User: The target is a peptidase C39-like domain-containing protein from Verrucomicrobiota, possibly just one domain of it: MTNDPLTPSQADRKRTLRLALLCIAFTICGSLGYHFYDHWQTRKRAEAEWSRLGPLEPSGGSFQRPRLELDVPLFRQADDRWRNDKLGNTPATLGAEGCAVASAAMVLASYGIDTDPGRLNKLVTDANGYEGQGWLDWDKAAEVTGNIARKVYEDDPSYKLIDQNLARKNPVIVRLRTESGITHFVVIAGKDGLDYLTRDPGAGAAKGLYPLKEFGSKIEKLRFYEKVK

The starting binder is a nanobody: QVQLQESGGGLVQAGGSLRLSCAASRSNVIIYKTNWYRQPPGMQRELVATIRSSGRTKYADSVKGRFTISRDRARNTVYLQMNSLKPEDTGVYYCNAKGVDVETLRGEDYWGQGTQVTVSS

Where do they meet?

Reply: The site centers on a target strand, Arg150 to Asp155, and a helix carrying Lys160, Leu161, Gln164, Asn165 and Arg168. The nanobody's CDR1 lies against the strand, CDR2 faces acidic Glu131, Glu154 and Asp155, and CDR3 reaches the helix and Phe224. Numbering is sequential along each chain, with no antibody scheme. All structures and binding effects here are computed, reflecting a model's judgment of the interface rather than measurement.

User: What does p.Gly107Ser do in CDR3?

Reply: It ties with the parent sequence, the best design so far, in silico. Glycine only grazes target Arg150 and Val152, whereas serine rests against Val152. CDR2 also gains contacts, including a salt bridge from Arg52 to target Asp155, but no advantage follows and the edit is dropped.

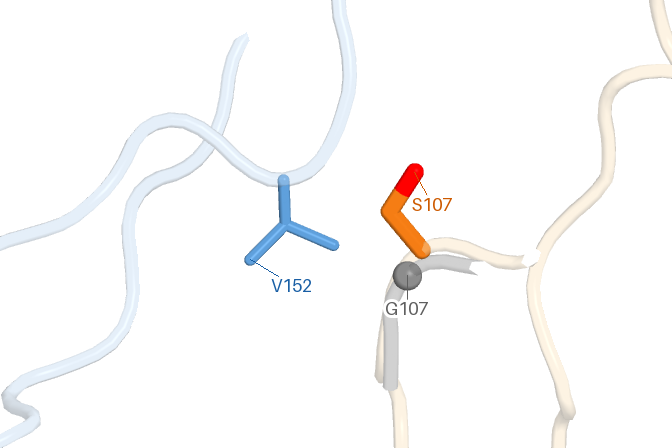
The p.Gly107Ser edit near target Val152, with the old side chain gray, the new one orange and target residues blue. Throughout, dashed lines are the polar contacts of just the one model drawn; a bond that most other predictions lack is treated as absent in the text.

User: How about p.Tyr32Gly in CDR1 with p.Ser54Tyr in CDR2?

Reply: The pair performs about the same in silico, so the parent sequence stays. Glycine gives up tyrosine's hydrogen bond to the target's Val152 backbone and its packing along the strand, while Tyr54 merely brushes target Glu154. A new salt bridge from binder Arg73 to target Asp156 may offset the loss.

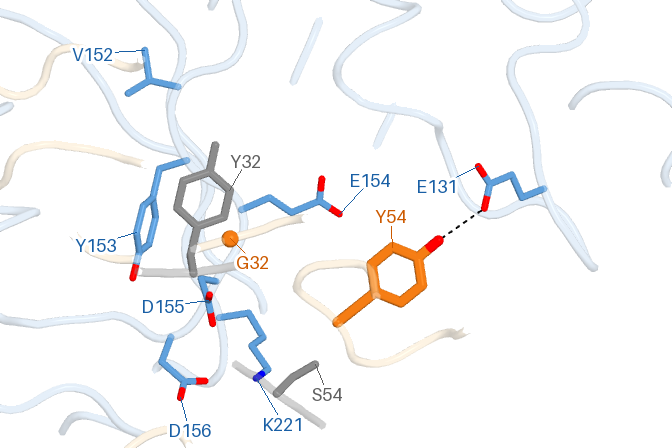
The p.Tyr32Gly and p.Ser54Tyr edits beside target Val152 to Asp156.

User: And p.Tyr32Trp?

Reply: This outperforms the parent sequence by a wide margin in silico and is carried forward. Tryptophan keeps the hydrogen bond to the target's Val152 backbone and the packing on Val152, Tyr153 and Asp155, and adds Glu154. Its larger ring system probably covers more of the strand while still offering a hydrogen-bond donor.

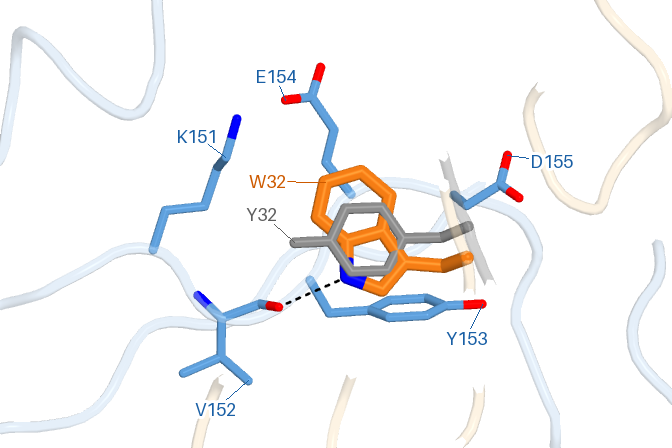
The p.Tyr32Trp edit against target Lys151 to Asp155.

User: What happens with p.Leu105Phe and p.Gly107Phe in CDR3?

Reply: They underperform badly in silico and are discarded. In the parent sequence, Leu105 lies against target Gln164, Asn165 and Arg168, and Gly107 now makes a backbone hydrogen bond to Arg150. The variant cannot be placed reliably, so its contacts are unknown. The rings may crowd the loop, but neither can be blamed individually.

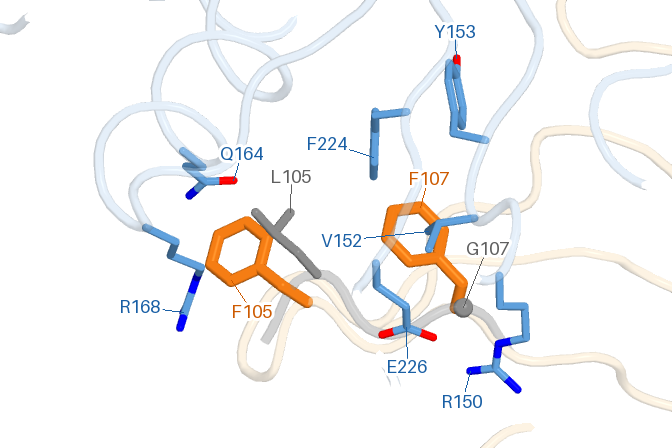
The p.Leu105Phe and p.Gly107Phe variant laid onto the parent pose, near target Arg150, Val152, Gln164 and Arg168.

User: What about p.Thr104Asp with p.Gly107Gln, also in CDR3?

Reply: In silico, this pair underperforms, leaving the parent sequence in place. Asp104, like threonine, hardly reaches target Arg168. Gln107 hydrogen-bonds to target Arg150 and the Lys151 backbone and packs on Arg150 and Val152, but binder Ser54 loses its backbone hydrogen bond to Asp155. Local gains may come at a cost elsewhere.

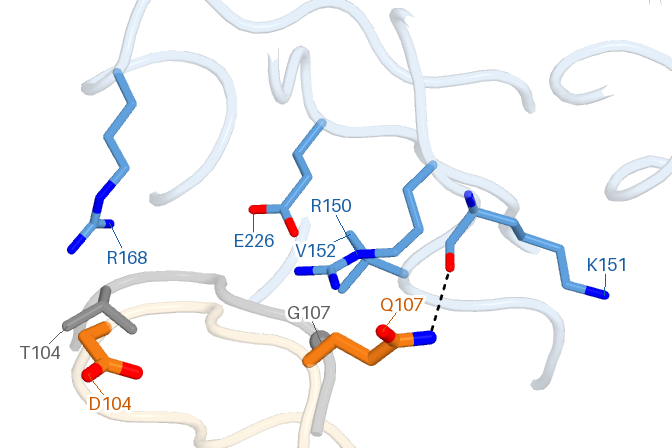
The p.Thr104Asp and p.Gly107Gln edits near target Arg150, Lys151, Val152 and Arg168.

User: How do p.Gly99Arg and p.Thr104Lys fare in that loop?

Reply: They underperform in silico and are not kept. Arg99 finds no stable partner where glycine skimmed target Val152, and Lys104 remains at the fringe of Arg168. Binder Val102 loses its backbone hydrogen bond to target Gln164. Added positive charge may be unwelcome near the target's arginines, or the loop may need glycine's flexibility.

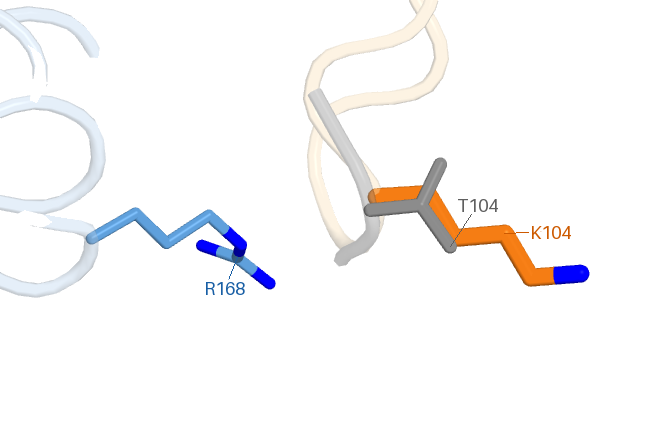
The p.Thr104Lys edit near target Arg168.

User: What comes of p.Val100Asp with p.Leu105Ile?

Reply: The variant falls far short of the parent sequence in silico, with no dependable pose, and is dropped. Val100 in CDR3 normally sits on target Val152, Tyr153 and Phe224, a hydrophobic patch where burying a carboxylate should be costly. Isoleucine's different branching could also disturb the helix contact at 105, and this trial cannot separate the two.

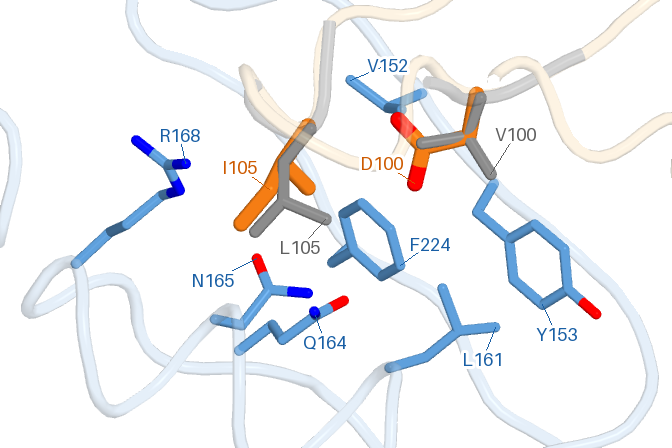
The p.Val100Asp and p.Leu105Ile variant laid onto the parent pose, near target Tyr153, Gln164, Arg168 and Phe224.

User: And p.Trp32Phe together with p.Arg52Glu in CDR2?

Reply: That combination heavily underperforms in silico and is set aside. Phenylalanine has no side-chain donor, and loses both the hydrogen bond to target Val152 and the packing on Glu154. Arg52's hydrogen bond to the Glu154 backbone gives way to a glutamate near that acidic residue, which is probably repulsive. Binder Val102 also loses its bond to Gln164.

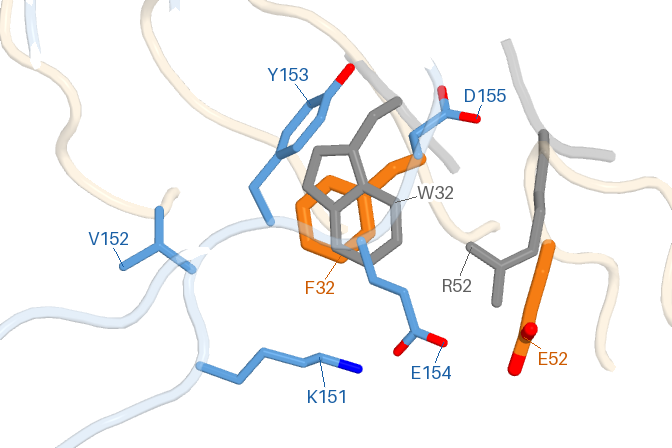
The p.Trp32Phe and p.Arg52Glu edits beside target Val152, Tyr153, Glu154 and Asp155.

User: What about p.Trp32Tyr with p.Glu103Asp in CDR3?

Reply: It underperforms sharply in silico, so Trp32 stays. Tyrosine retains the hydrogen bond to target Val152 but no longer packs on Val152 or Glu154, and binder Ser54 loses its backbone bond to Asp155. Asp103 preserves the backbone bond to target Arg168. Given the earlier isolated comparison at 32, the reversion is the likelier cause.

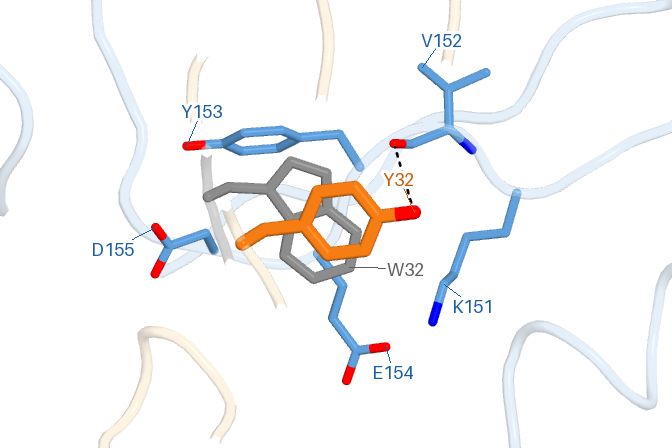
The p.Trp32Tyr edit against target Lys151 to Asp155.

User: What does p.Leu105Gln do alone?

Reply: It underperforms the parent sequence in silico and is not adopted. Glutamine keeps leucine's packing partners and adds hydrogen bonds to target Gln164 and Asn165. Meanwhile, the backbone bond to Arg168 passes from binder Glu103 to Thr104, and binder Arg106 nears both Arg168 and Glu226. The new bonds may not repay the cost of stripping water from an amide.

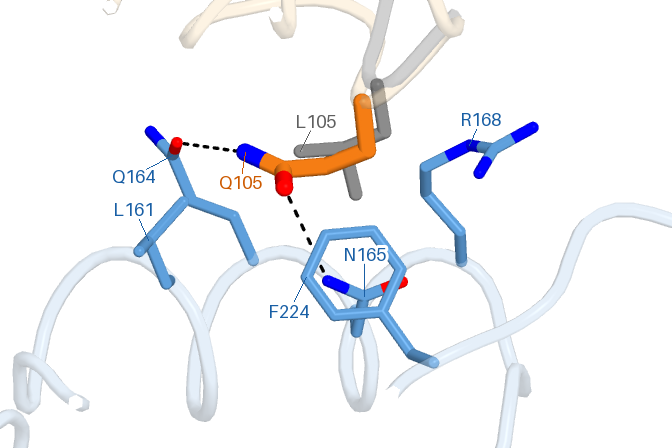
The p.Leu105Gln edit beside target Gln164, Asn165 and Arg168.

User: How about p.Trp32Met with p.Gly107Tyr?

Reply: The result is far below the parent sequence in silico, and both edits are dropped. Methionine packs only on target Tyr153, with no hydrogen bond to Val152. Tyr107 trades the backbone bond to Arg150 for packing on Arg150 and Val152. Despite new contacts elsewhere, binder Ser53 and Ser54 both let go of Asp155, suggesting a shifted fit along the strand.

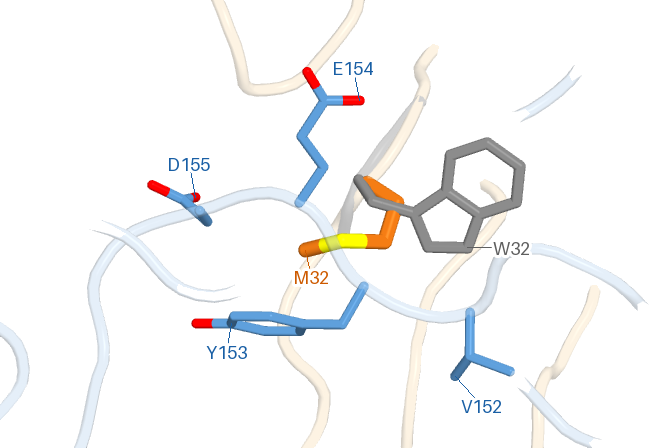
The p.Trp32Met edit near target Val152 to Asp155, with the old binder laid onto the new pose.

User: And p.Gly99Ala with p.Gly107Asp?

Reply: These underperform in silico, so both glycines remain. Ala99 makes no lasting target contact. Asp107 replaces the backbone bond to target Arg150 with a salt bridge and packs on Val152, but also sits near Glu226. Repulsion there could cancel the attraction, and losing glycines may strain the loop.

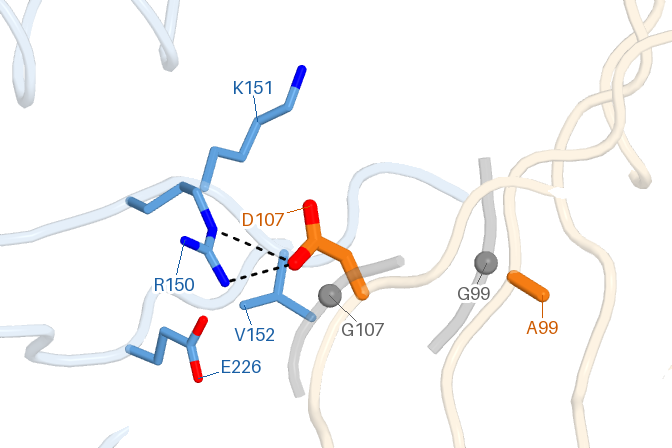
The p.Gly99Ala and p.Gly107Asp edits near target Arg150, Val152 and Glu226.

User: What happens with p.Trp32Phe and p.Arg106Glu in CDR3?

Reply: The pair underperforms by a large margin in silico and is discarded. Arg106 lies near target Arg150, so reversing its charge looks attractive, but no trustworthy pose emerges to show whether it helps. Losing tryptophan's hydrogen bond to target Val152 is a plausible contributor, though the edits are not separated.

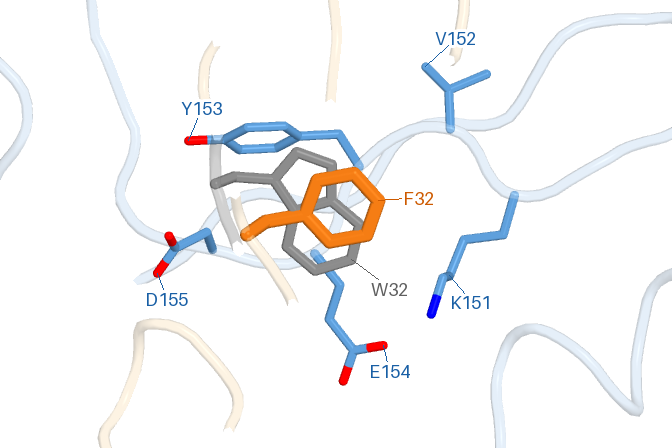
The p.Trp32Phe edit with target Lys151 to Asp155.

User: How do p.Ser53Asn and p.Thr57Ile fare in CDR2?

Reply: Together they outperform the parent sequence in silico, and both are carried forward. Ser53's hydrogen bond to target Asp155 becomes one made through Asn53's backbone. Position 57 has no consistent target contact before or after. The contacts do not explain the gain, and neither edit can claim it alone.

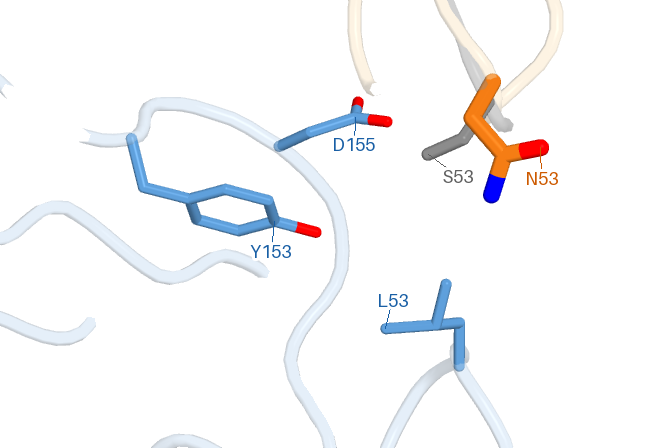
The p.Ser53Asn edit near target Leu53, Tyr153 and Asp155.

User: What about p.Ile30Leu in CDR1 with p.Val102Glu in CDR3?

Reply: This variant outperforms in silico and becomes the parent sequence. Position 30 moves its packing from target Leu161 to target Leu53. Glu102 keeps valine's packing on Lys160 and backbone hydrogen bond to Gln164. A negative charge may suit the neighboring lysine, although no salt bridge appears, and either edit could be responsible.

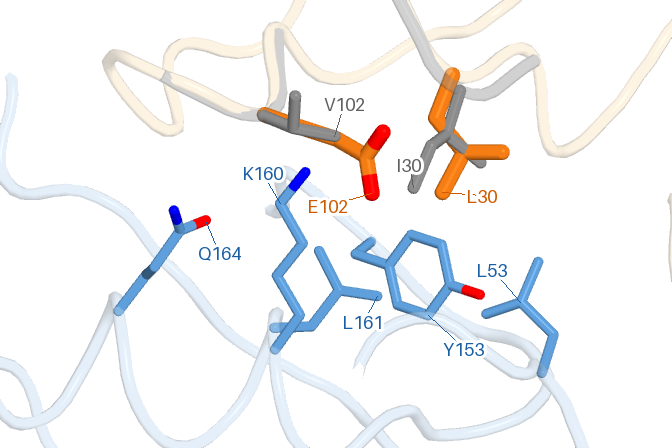
The p.Ile30Leu and p.Val102Glu edits near target Leu53, Lys160, Leu161 and Gln164.

User: And p.Glu102Pro?

Reply: It is level with the parent sequence in silico, so glutamate stays. Proline only lightly touches target Lys160 and Gln164, and the backbone hydrogen bond disappears. Either those contacts contribute little or a stiffer loop compensates for them.

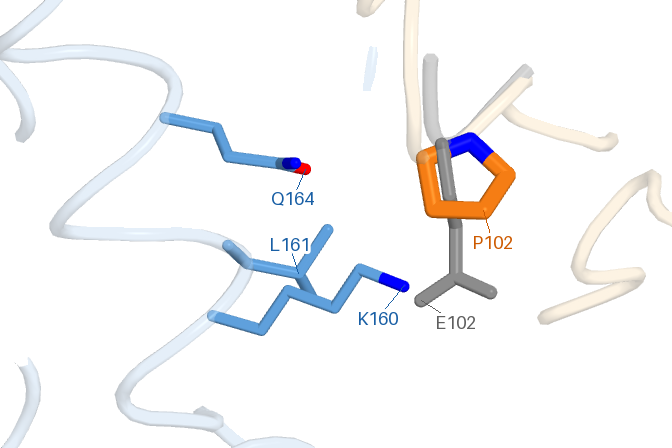
The p.Glu102Pro edit beside target Lys160, Leu161 and Gln164.

User: What do p.Glu102Tyr and p.Arg106Pro do?

Reply: They underperform in silico and are not retained. Tyr102 keeps glutamate's contacts and adds target Leu161, while Pro106, like arginine, stays at the edge of Val152 and Glu226. Despite small gains elsewhere, binder Val100 loses its packing on Val152. Proline may reshape the loop, but the cause is unresolved.

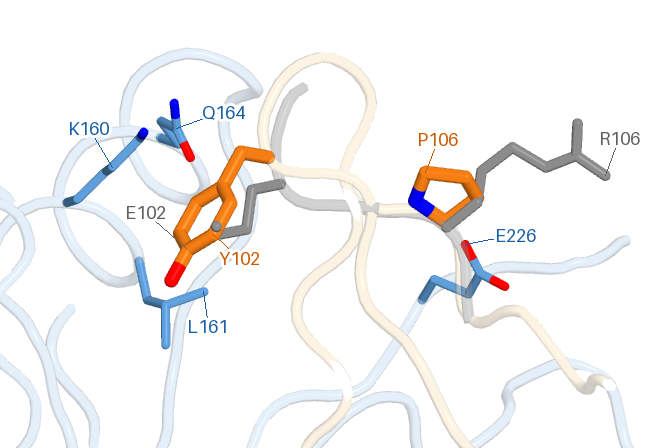
The p.Glu102Tyr and p.Arg106Pro edits near target Lys160, Leu161, Gln164 and Glu226.

User: Which design is best overall?

Reply: The one carrying p.Ile30Leu, p.Tyr32Trp, p.Ser53Asn, p.Thr57Ile and p.Val102Glu, which far outperforms the start in silico and has a confidently predicted interface: QVQLQESGGGLVQAGGSLRLSCAASRSNVLIWKTNWYRQPPGMQRELVATIRNSGRIKYADSVKGRFTISRDRARNTVYLQMNSLKPEDTGVYYCNAKGVDEETLRGEDYWGQGTQVTVSS

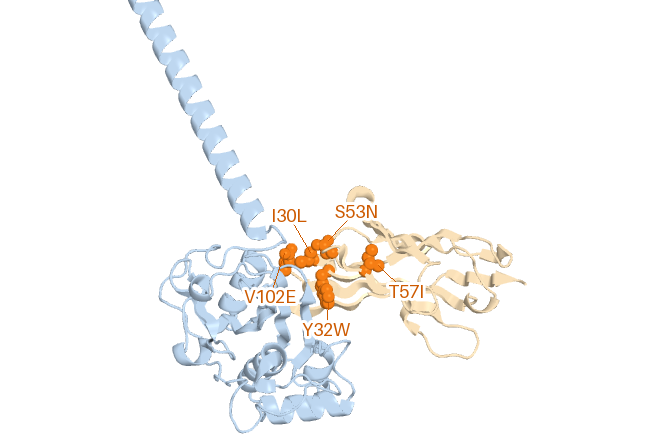
The final complex, with the target pale blue, the binder pale orange and side chains that differ from the start as orange spheres.

User: What does this target want from a binder?

Reply: Above all, the predictions favor tryptophan at binder position 32, covering the target strand and hydrogen-bonding to the Val152 backbone. It provides the only gain isolated to a single edit, and every variant that replaces it falls far behind, albeit with another edit alongside.

In CDR3, they favor hydrophobic side chains: Val100 on target Val152, Tyr153 and Phe224, and Leu105 against the helix, where glutamine does worse despite extra hydrogen bonds. Binder positions 102 and 103 hold target Gln164 and Arg168 through their backbones, though 102 tolerates proline.

In CDR2, the favored design meets acidic residues with positive charges and hydrogen bonds: Arg52 pairs with target Glu154, Lys58 with Glu131, and Asn53 and Ser54 bond to Asp155. Asn53 with Ile57, and Leu30 with Glu102, are supported only as pairs.

The predictions lean against acidic residues at binder positions 52 and 100, replacing Gly99, and anything larger than serine at 107, although all of that evidence comes from combined edits. Extra contacts alone are a poor guide to predicted binding at this site.